Target, dinitrogenase iron-molybdenum cofactor biosynthesis domain-containing protein: MKIAVATTDKITVNEHFGRTENFSIFVITSDGPVKVEEVGVEPLSTGNKNHPFDKERFQSIAEALKGCERVYVTKIGERPAAELKKIGIEPVVSQGEISSIGPEI

Starting nanobody, numbered sequentially: EVQLVESGGGVVQPGGSLRLSCVASRIISRITNRAWYRQTPGNQRDWLATILSSGSTYYADSVKGRFTVSRDNAKNTVYLQMNSLRPEDTALYYCRDAKDKYWGQGTLVTVSS

The predicted pose of the binder on its target:
């Protein structure tokens, strides 16, 4: 099982889905998460409250998350969450140590 | 507790090669997944490479094509073969298991002309 984590420090879940510039990718093993990739992305959000959902940026992020079953973030908007679910990626709202992530939500 | 010990560091010229070793302190440990990291002073540790128990390998873009992680199960050892070394590869190198609580001492690699 592959998962993605929105993170700036690479050891905690600490970023909003729309603001993150980075995802760390892990494989969940019986010994815990094992890092397998680091992916930079253009943030989905530009900080402009009036900007509509950016489909092209979302598609780019979705490609970076290809093969992941879950994405761990501190916060995510309704539209991006729905779009992730359509492509088989479960958004998980969480914070804290990546090392604590297990096979179950 | 199982402790991982890094070795094989040293001084090498640019373009040179080194092979680092990561050995478990106790054979009875089920240390099946290993990852390599490096750190320069004042910076976070950077992930470099991973080998899973399945034998699958993964690499950071900065080292892909130059570094190779491998395993010798008979020796309970994971290797990092580093080729085409550059001055920016100078760092303290660590190996790590997913369940490790602490970082070891690491092994120092210095690439200088």
């Amino acid at each position: 099982m592959k998962i993605a984590v929105a993170t700036t420090d690479k050891i905690t879940v600490n970023e909003h889905f729309g603001r993150t510039e980075n995802f760390s990718i892990f494989v969940i093993t019986s010994d815990g998460p094992v890092k397998v990739e680091e992916v930079g992305v253009e943030p989905l959000s530009t900080g402009n409250k009036n900007h509509p959902f950016d489909k092209e940026r979302f598609q780019s992020i979705a490609e970076a998350l290809k093969g992941c079953e879950r994405v761990y973030v501190t916060k995510i908007g309704e539209r991006p969450a729905a779009e992730l679910k359509k492509i088989g990626i479960e958004p998980v709202v969480s914070q804290g140590e990546i090392s604590s992530i297990g096979p179950e939500i | 507790e199982v402790q991982l010990v890094e070795s094989g560091g040293g001084v090498v010229q640019p373009g040179g090669s080194l092979r680092l070793s990561c050995v478990a302190s106790r054979i009875i440990s089920r240390i099946t997944n290993r990852a390599w990291y490096r750190q320069t002073p004042g910076n976070q540790r950077d992930w470099l490479a991973t080998i899973l128990s399945s034998g699958s390998t993964y690499y950071a873009d900065s080292v892909k094509g130059r570094f190779t992680v491998s395993r010798d199960n008979a020796k309970n050892t994971v290797y990092l073969q580093m080729n085409s070394l550059r001055p920016e590869d100078t760092a303290l190198y660590y190996c790590r298991d997913a369940k490790d609580k602490y970082w070891g001492q690491g092994t120092l690699v210095t690439v200088s002309s």

All structures and effects on binding here are computed rather than measured, with each outcome reflecting how a predicted interface is rated.

## Step 1

The starting design, the first template, receives Asn33Ile in CDR1 and Tyr58Trp in CDR2. Asn33 rests against target Val34, and Tyr58 against target Val36. The variant scores far below the template and is dropped. It has no reliable placement on the target, so neither substitution can be singled out.

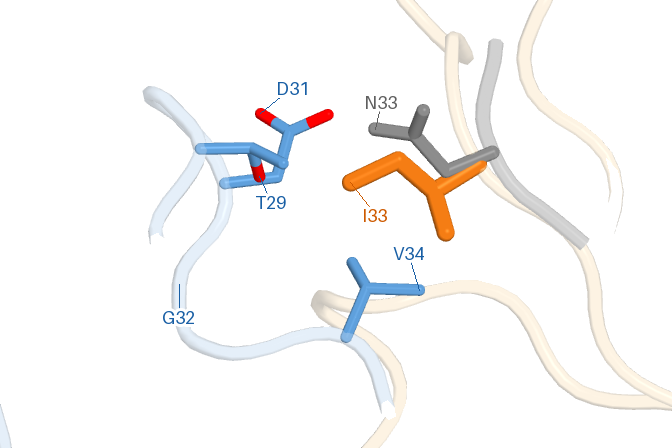
Asn33Ile overlaid on the template pose near target Thr29, Asp31, Gly32 and Val34, with the old side chain gray, the new one orange and target residues blue. Dashes in these pictures mark polar contacts in a single prediction; a bond that most other predictions lack is treated as absent in the text.

## Step 2

Arg96Leu and Ala98Ser alter CDR3, where Arg96 has no stable contact and Ala98 lies against target Asp31. The pair comes out ahead in the prediction and becomes the template. Ser98 hydrogen-bonds to target Asp31, binder Lys99 leaves that residue, and Leu96 finds no steady partner. A hydroxyl plausibly suits the acidic side chain better than a methyl does, though removing the arginine may also contribute.

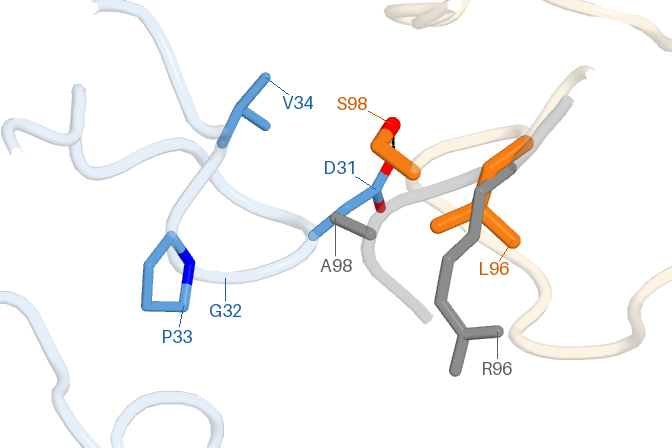
Ala98Ser and Arg96Leu, with target Asp31, Gly32, Pro33 and Val34.

## Step 3

Ile31Pro is paired with Asn33Ile. Binder Ile31 has no consistent contact, while Asn33 touches target Val34. The prediction puts the variant far behind, and the template stays. No dependable pose emerges to show why.

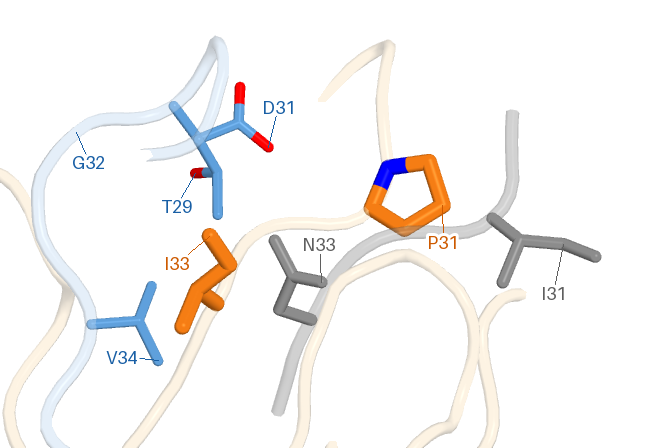
Asn33Ile and Ile31Pro, with target Thr29, Asp31, Gly32 and Val34.

## Step 4

Ile31Pro now accompanies Tyr58Trp, changing a residue without a steady partner and the ring on target Val36. This scores far below the template and is discarded. Pro31 makes no stable contact, and Trp58 still meets Val36. At target Asp31, binder Ser98 loses its hydrogen bond and Lys99 returns. Either substitution might disturb how the nanobody sits.

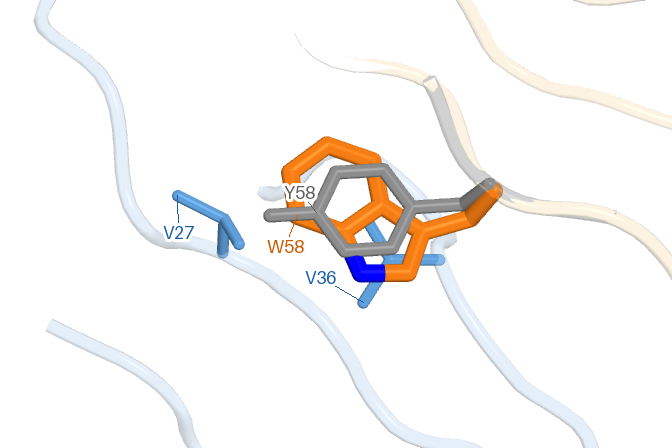
Tyr58Trp beside target Val27 and Val36.

## Step 5

Asn33Ile and Tyr58Trp are repeated on the template carrying Leu96 and Ser98. The old residues touch target Val34 and Val36, respectively. Again the pair comes out far behind in the prediction, with no trustworthy pose. The CDR3 changes do not rescue it, and the template stands.

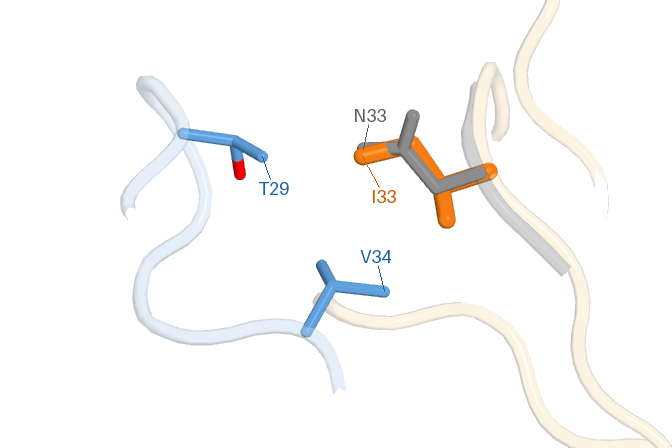
Asn33Ile superimposed on the template pose, with target Thr29 and Val34.

## Step 6

Thr32Phe and Asn33Ile replace CDR1 neighbours: Thr32 grazes target Asp31, and Asn33 leans on target Val34. The result scores far below the template and is not kept. Its placement is too uncertain to read contacts, but two hydrophobic side chains may be a poor match for the acidic target loop in this template's pose.

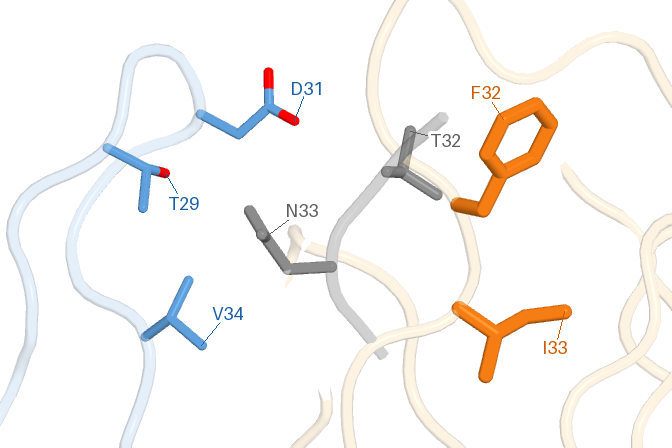
Asn33Ile and Thr32Phe overlaid on the template pose, with target Thr29, Asp31 and Val34.

## Step 7

Ser56Asn joins Tyr58Trp in CDR2. Ser56 has no regular partner, and Tyr58 covers target Val36. In the prediction the variant falls far behind, leaving the template unchanged. Asn56 gains no steady contact and Trp58 stays on Val36, while binder Ser98 loses its bond to target Asp31 and Lys99 moves back. The same pattern in step 4 suggests that the shared, bulkier tryptophan is responsible.

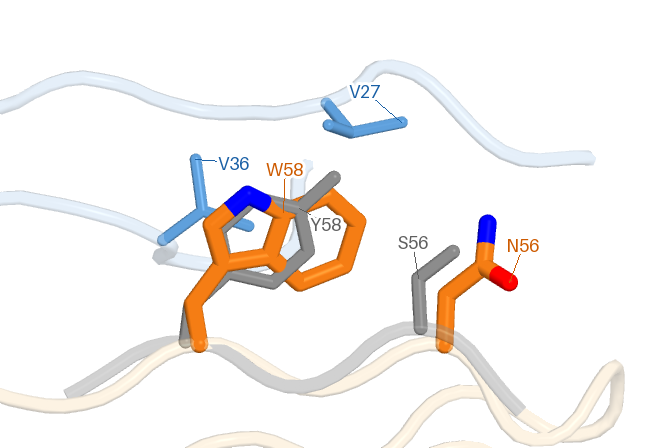
Tyr58Trp and Ser56Asn, with target Val27 and Val36.

## Step 8

Asn33Glu and Ser98Arg introduce charges where Asn33 touches target Val34 and Ser98 bonds to target Asp31. The variant scores far below the template and is set aside. Glu33 contacts target Thr29 and Val34 but lies near Asp31. Arg98 bonds to the backbone of target Pro33, and both it and binder Thr50 touch Val34. Repulsion between the acids and loss of the serine's bond probably outweigh these added contacts.

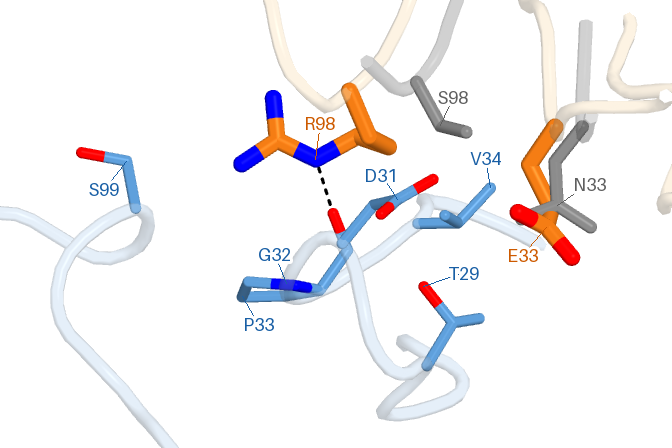
Ser98Arg and Asn33Glu among target Thr29, Asp31, Pro33 and Val34.

## Step 9

Thr32Lys and Tyr58Met replace a light touch on target Asp31 and the ring against target Val36. The pair comes out far behind in the prediction, so the template holds. There is no credible pose, and thus no evidence that the lysine pairs with Asp31. Flexible methionine may be a poor stand-in for a flat ring.

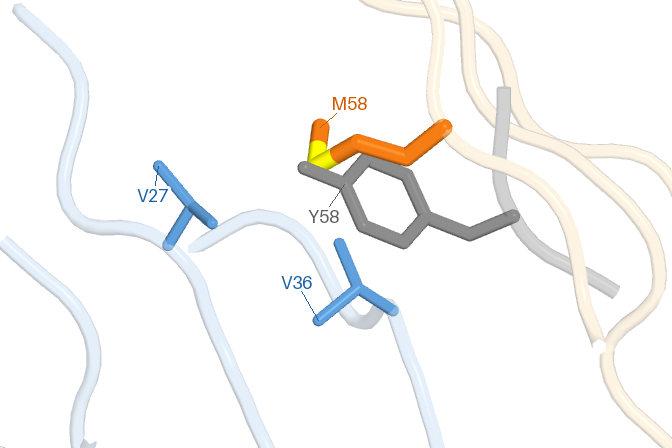
Tyr58Met near target Val27 and Val36.

## Step 10

Thr50Tyr and Tyr58Pro both face a target strand, where Thr50 hydrogen-bonds to the Lys35 backbone and Tyr58 lies on Val36. Scoring far below the template, the variant is dropped. It cannot be placed with confidence. Tyrosine may be too long to reproduce the threonine's bond, and proline removes an aromatic surface while possibly distorting the binder's backbone.

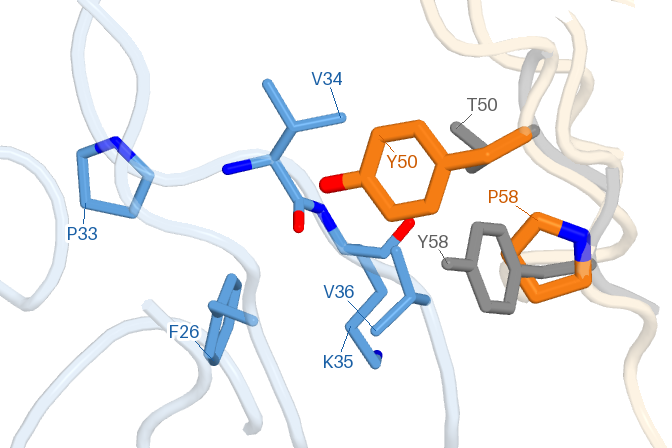
Thr50Tyr and Tyr58Pro laid over the template pose, with target Phe26, Val34, Lys35 and Val36.

## Step 11

Tyr58Phe removes the hydroxyl from the ring on target Val36, and Lys101Thr changes a CDR3 residue with no stable contact. The variant scores below the template, which is retained. Phe58 keeps the valine contact, Thr101 has no steady partner, and binder Lys99 touches target Asp31 again. The loss is milder than with other Tyr58 replacements, consistent with ring shape mattering, although the accompanying substitutions differ.

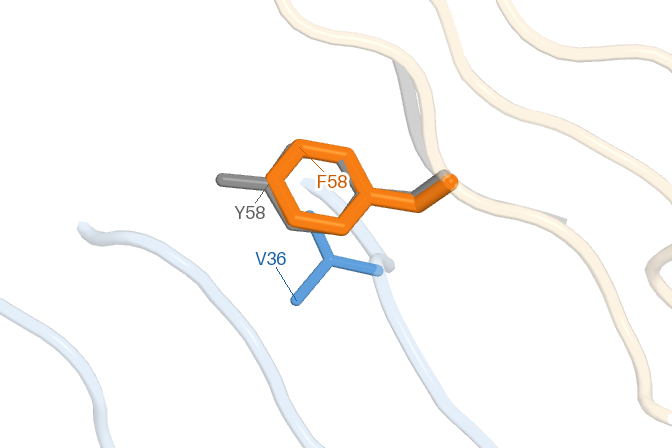
Tyr58Phe beside target Val36.

## Step 12

Leu52Phe and Ser98Arg enlarge two side chains. Leu52 sits against target Val34, and Ser98 bonds to target Asp31. The prediction leaves this pair far behind, and it is not carried forward. Without a reliable pose, crowding at either position is only a possible explanation.

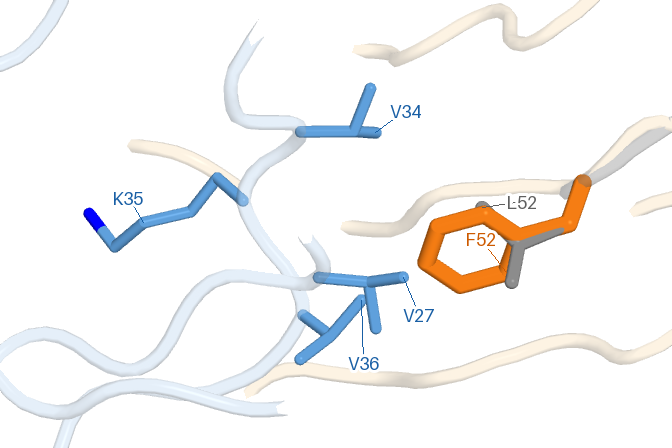
Leu52Phe overlaid on the template pose, with target Val27, Val34, Lys35 and Val36.

## Step 13

Leu52Gly removes the side chain touching target Val34, and Asp100Asn neutralizes a CDR3 residue without a steady contact. The variant scores above the template and replaces it.

The pose shifts. Gly52 has no stable contact, and Asn100 only brushes target Ser99. Binder Asn33 gains hydrogen bonds to the backbone of target Asp31 and Gly32, binder Tyr37 meets target Lys10, and Ser98 gives up its bond to the Asp31 side chain. Losing the leucine may let the nanobody resettle, while one less negative charge may suit this acidic target. The two effects cannot be separated.

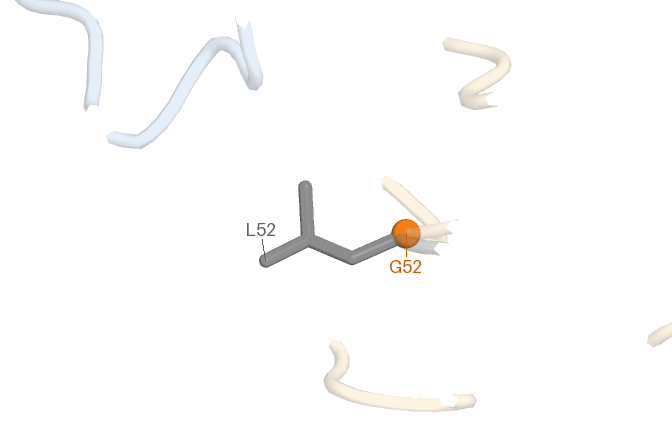
Leu52Gly with the old binder laid onto the new pose, and no target residue near enough to draw.

## Step 14

Ile31Pro and Asn33Ile return on the shifted template. Here Ile31 grazes target Asp31, while Asn33 bonds to the backbone of target Asp31, Gly32 and Pro33 and touches Val34. The pair comes out about level in the prediction, and the template stays.

Pro31 has no steady contact, Ile33 nestles against target Asp31, Gly32 and Val34, and binder Ser98 loses a bond to the Asp31 backbone. Packing may compensate for the missing hydrogen bonds in this pose. The same pair fares much worse in step 3, so its cost depends on the rest of the binder.

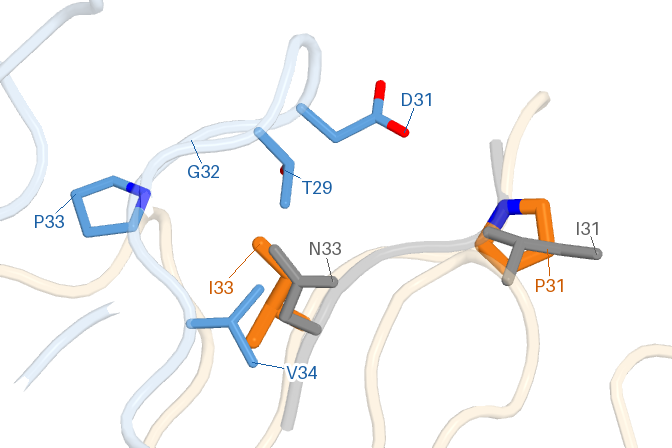
Asn33Ile and Ile31Pro, with target Thr29, Asp31, Gly32, Pro33 and Val34.

## Step 15

Ile31Pro is combined with Thr32Phe. Ile31 lightly touches target Asp31, and Thr32 now has no consistent partner. This variant comes out ahead in the prediction and becomes the template. Pro31 rests against target Asp31, Phe32 makes no stable contact, and binder Asn33 loses its bond to the target Gly32 backbone. The contacts explain little of the gain; the substitutions may together favor a suitable CDR1 shape.

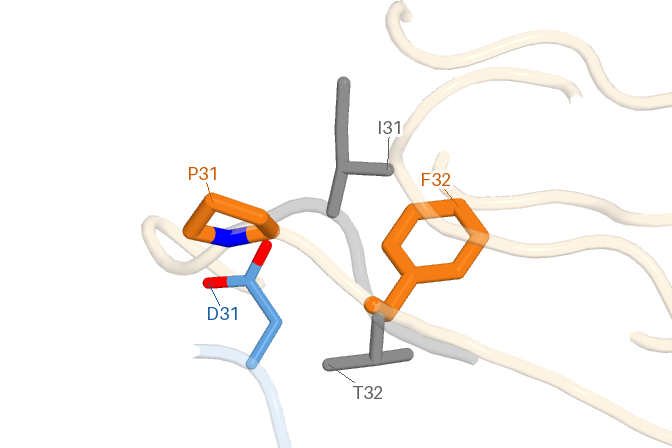
Ile31Pro and Thr32Phe, with target Asp31.

## Step 16

The reversion Pro31Ile accompanies Ser98Tyr. Pro31 lies on target Asp31, while Ser98 bonds to that residue's backbone and touches target Pro33. The variant scores below the template and is not adopted.

Ile31 has no steady contact, and Tyr98 reaches target Phe26 and Lys35 instead. Binder Arg30 forms a salt bridge with target Asp31, Phe32 touches the same aspartate, and Asn33 bonds to the target Pro33 backbone. These additions apparently do not repay the loss of the proline, the serine's bond, or both.

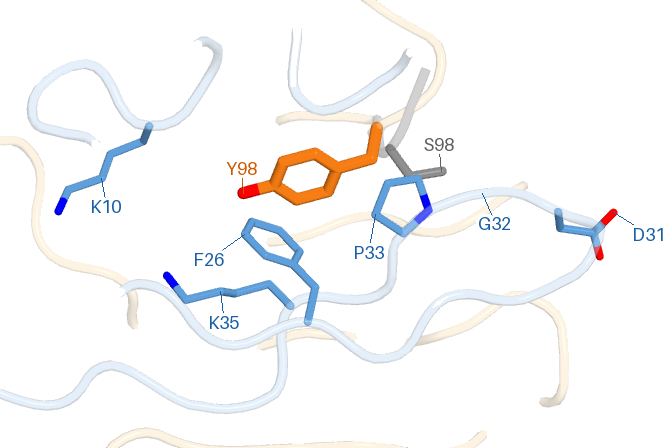
Ser98Tyr among target Phe26, Asp31, Pro33 and Lys35.

## What the predictions favor

The best design comes from step 15: EVQLVESGGGVVQPGGSLRLSCVASRIISRPFNRAWYRQTPGNQRDWLATIGSSGSTYYADSVKGRFTVSRDNAKNTVYLQMNSLRPEDTALYYCLDSKNKYWGQGTLVTVSS

It carries Ile31Pro, Thr32Phe, Leu52Gly, Arg96Leu, Ala98Ser and Asp100Asn, and scores far above the start with a confidently predicted interface. The substitutions arrive in pairs, so none earns credit alone.

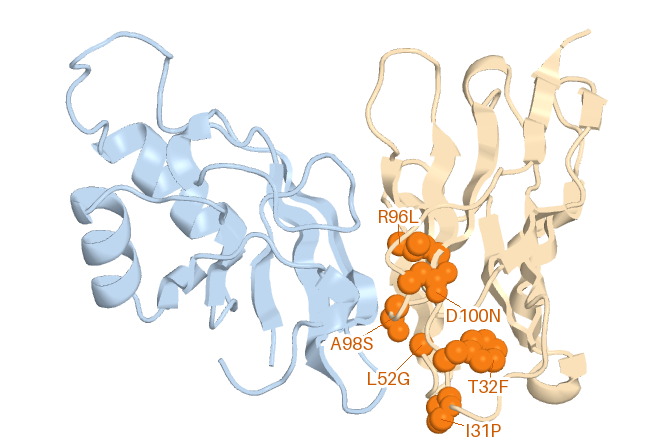
The final complex, with the target pale blue, the binder pale orange and side chains that differ from the start as orange spheres.

Along the target strand from Val34 to Glu37, the predictions favor aromatic packing from binder Trp47 and Tyr58, with the short Thr50 bonding to the Lys35 backbone. Around target Asp31 they favor compact residues: Pro31 for packing, and neutral, polar Asn33, Ser53 and Ser98 for hydrogen bonds.

The target loop from Thr8 to Ile11 takes packing from binder Tyr37, Leu96 and Trp103, and hydrogen bonds from Gln44 and Trp103, while binder Lys101 rests on target Glu97. The framework residues are never varied, so their preferences are untested. Glycine at binder position 52 is favored together with a neutral residue at 100.

The predictions argue against replacing Tyr58, placing an acid at position 33 beside target Asp31, or adding bulk at 50, 52 or 98. Isoleucine at 33 is tolerated only in the shifted pose, where it brings no predicted gain.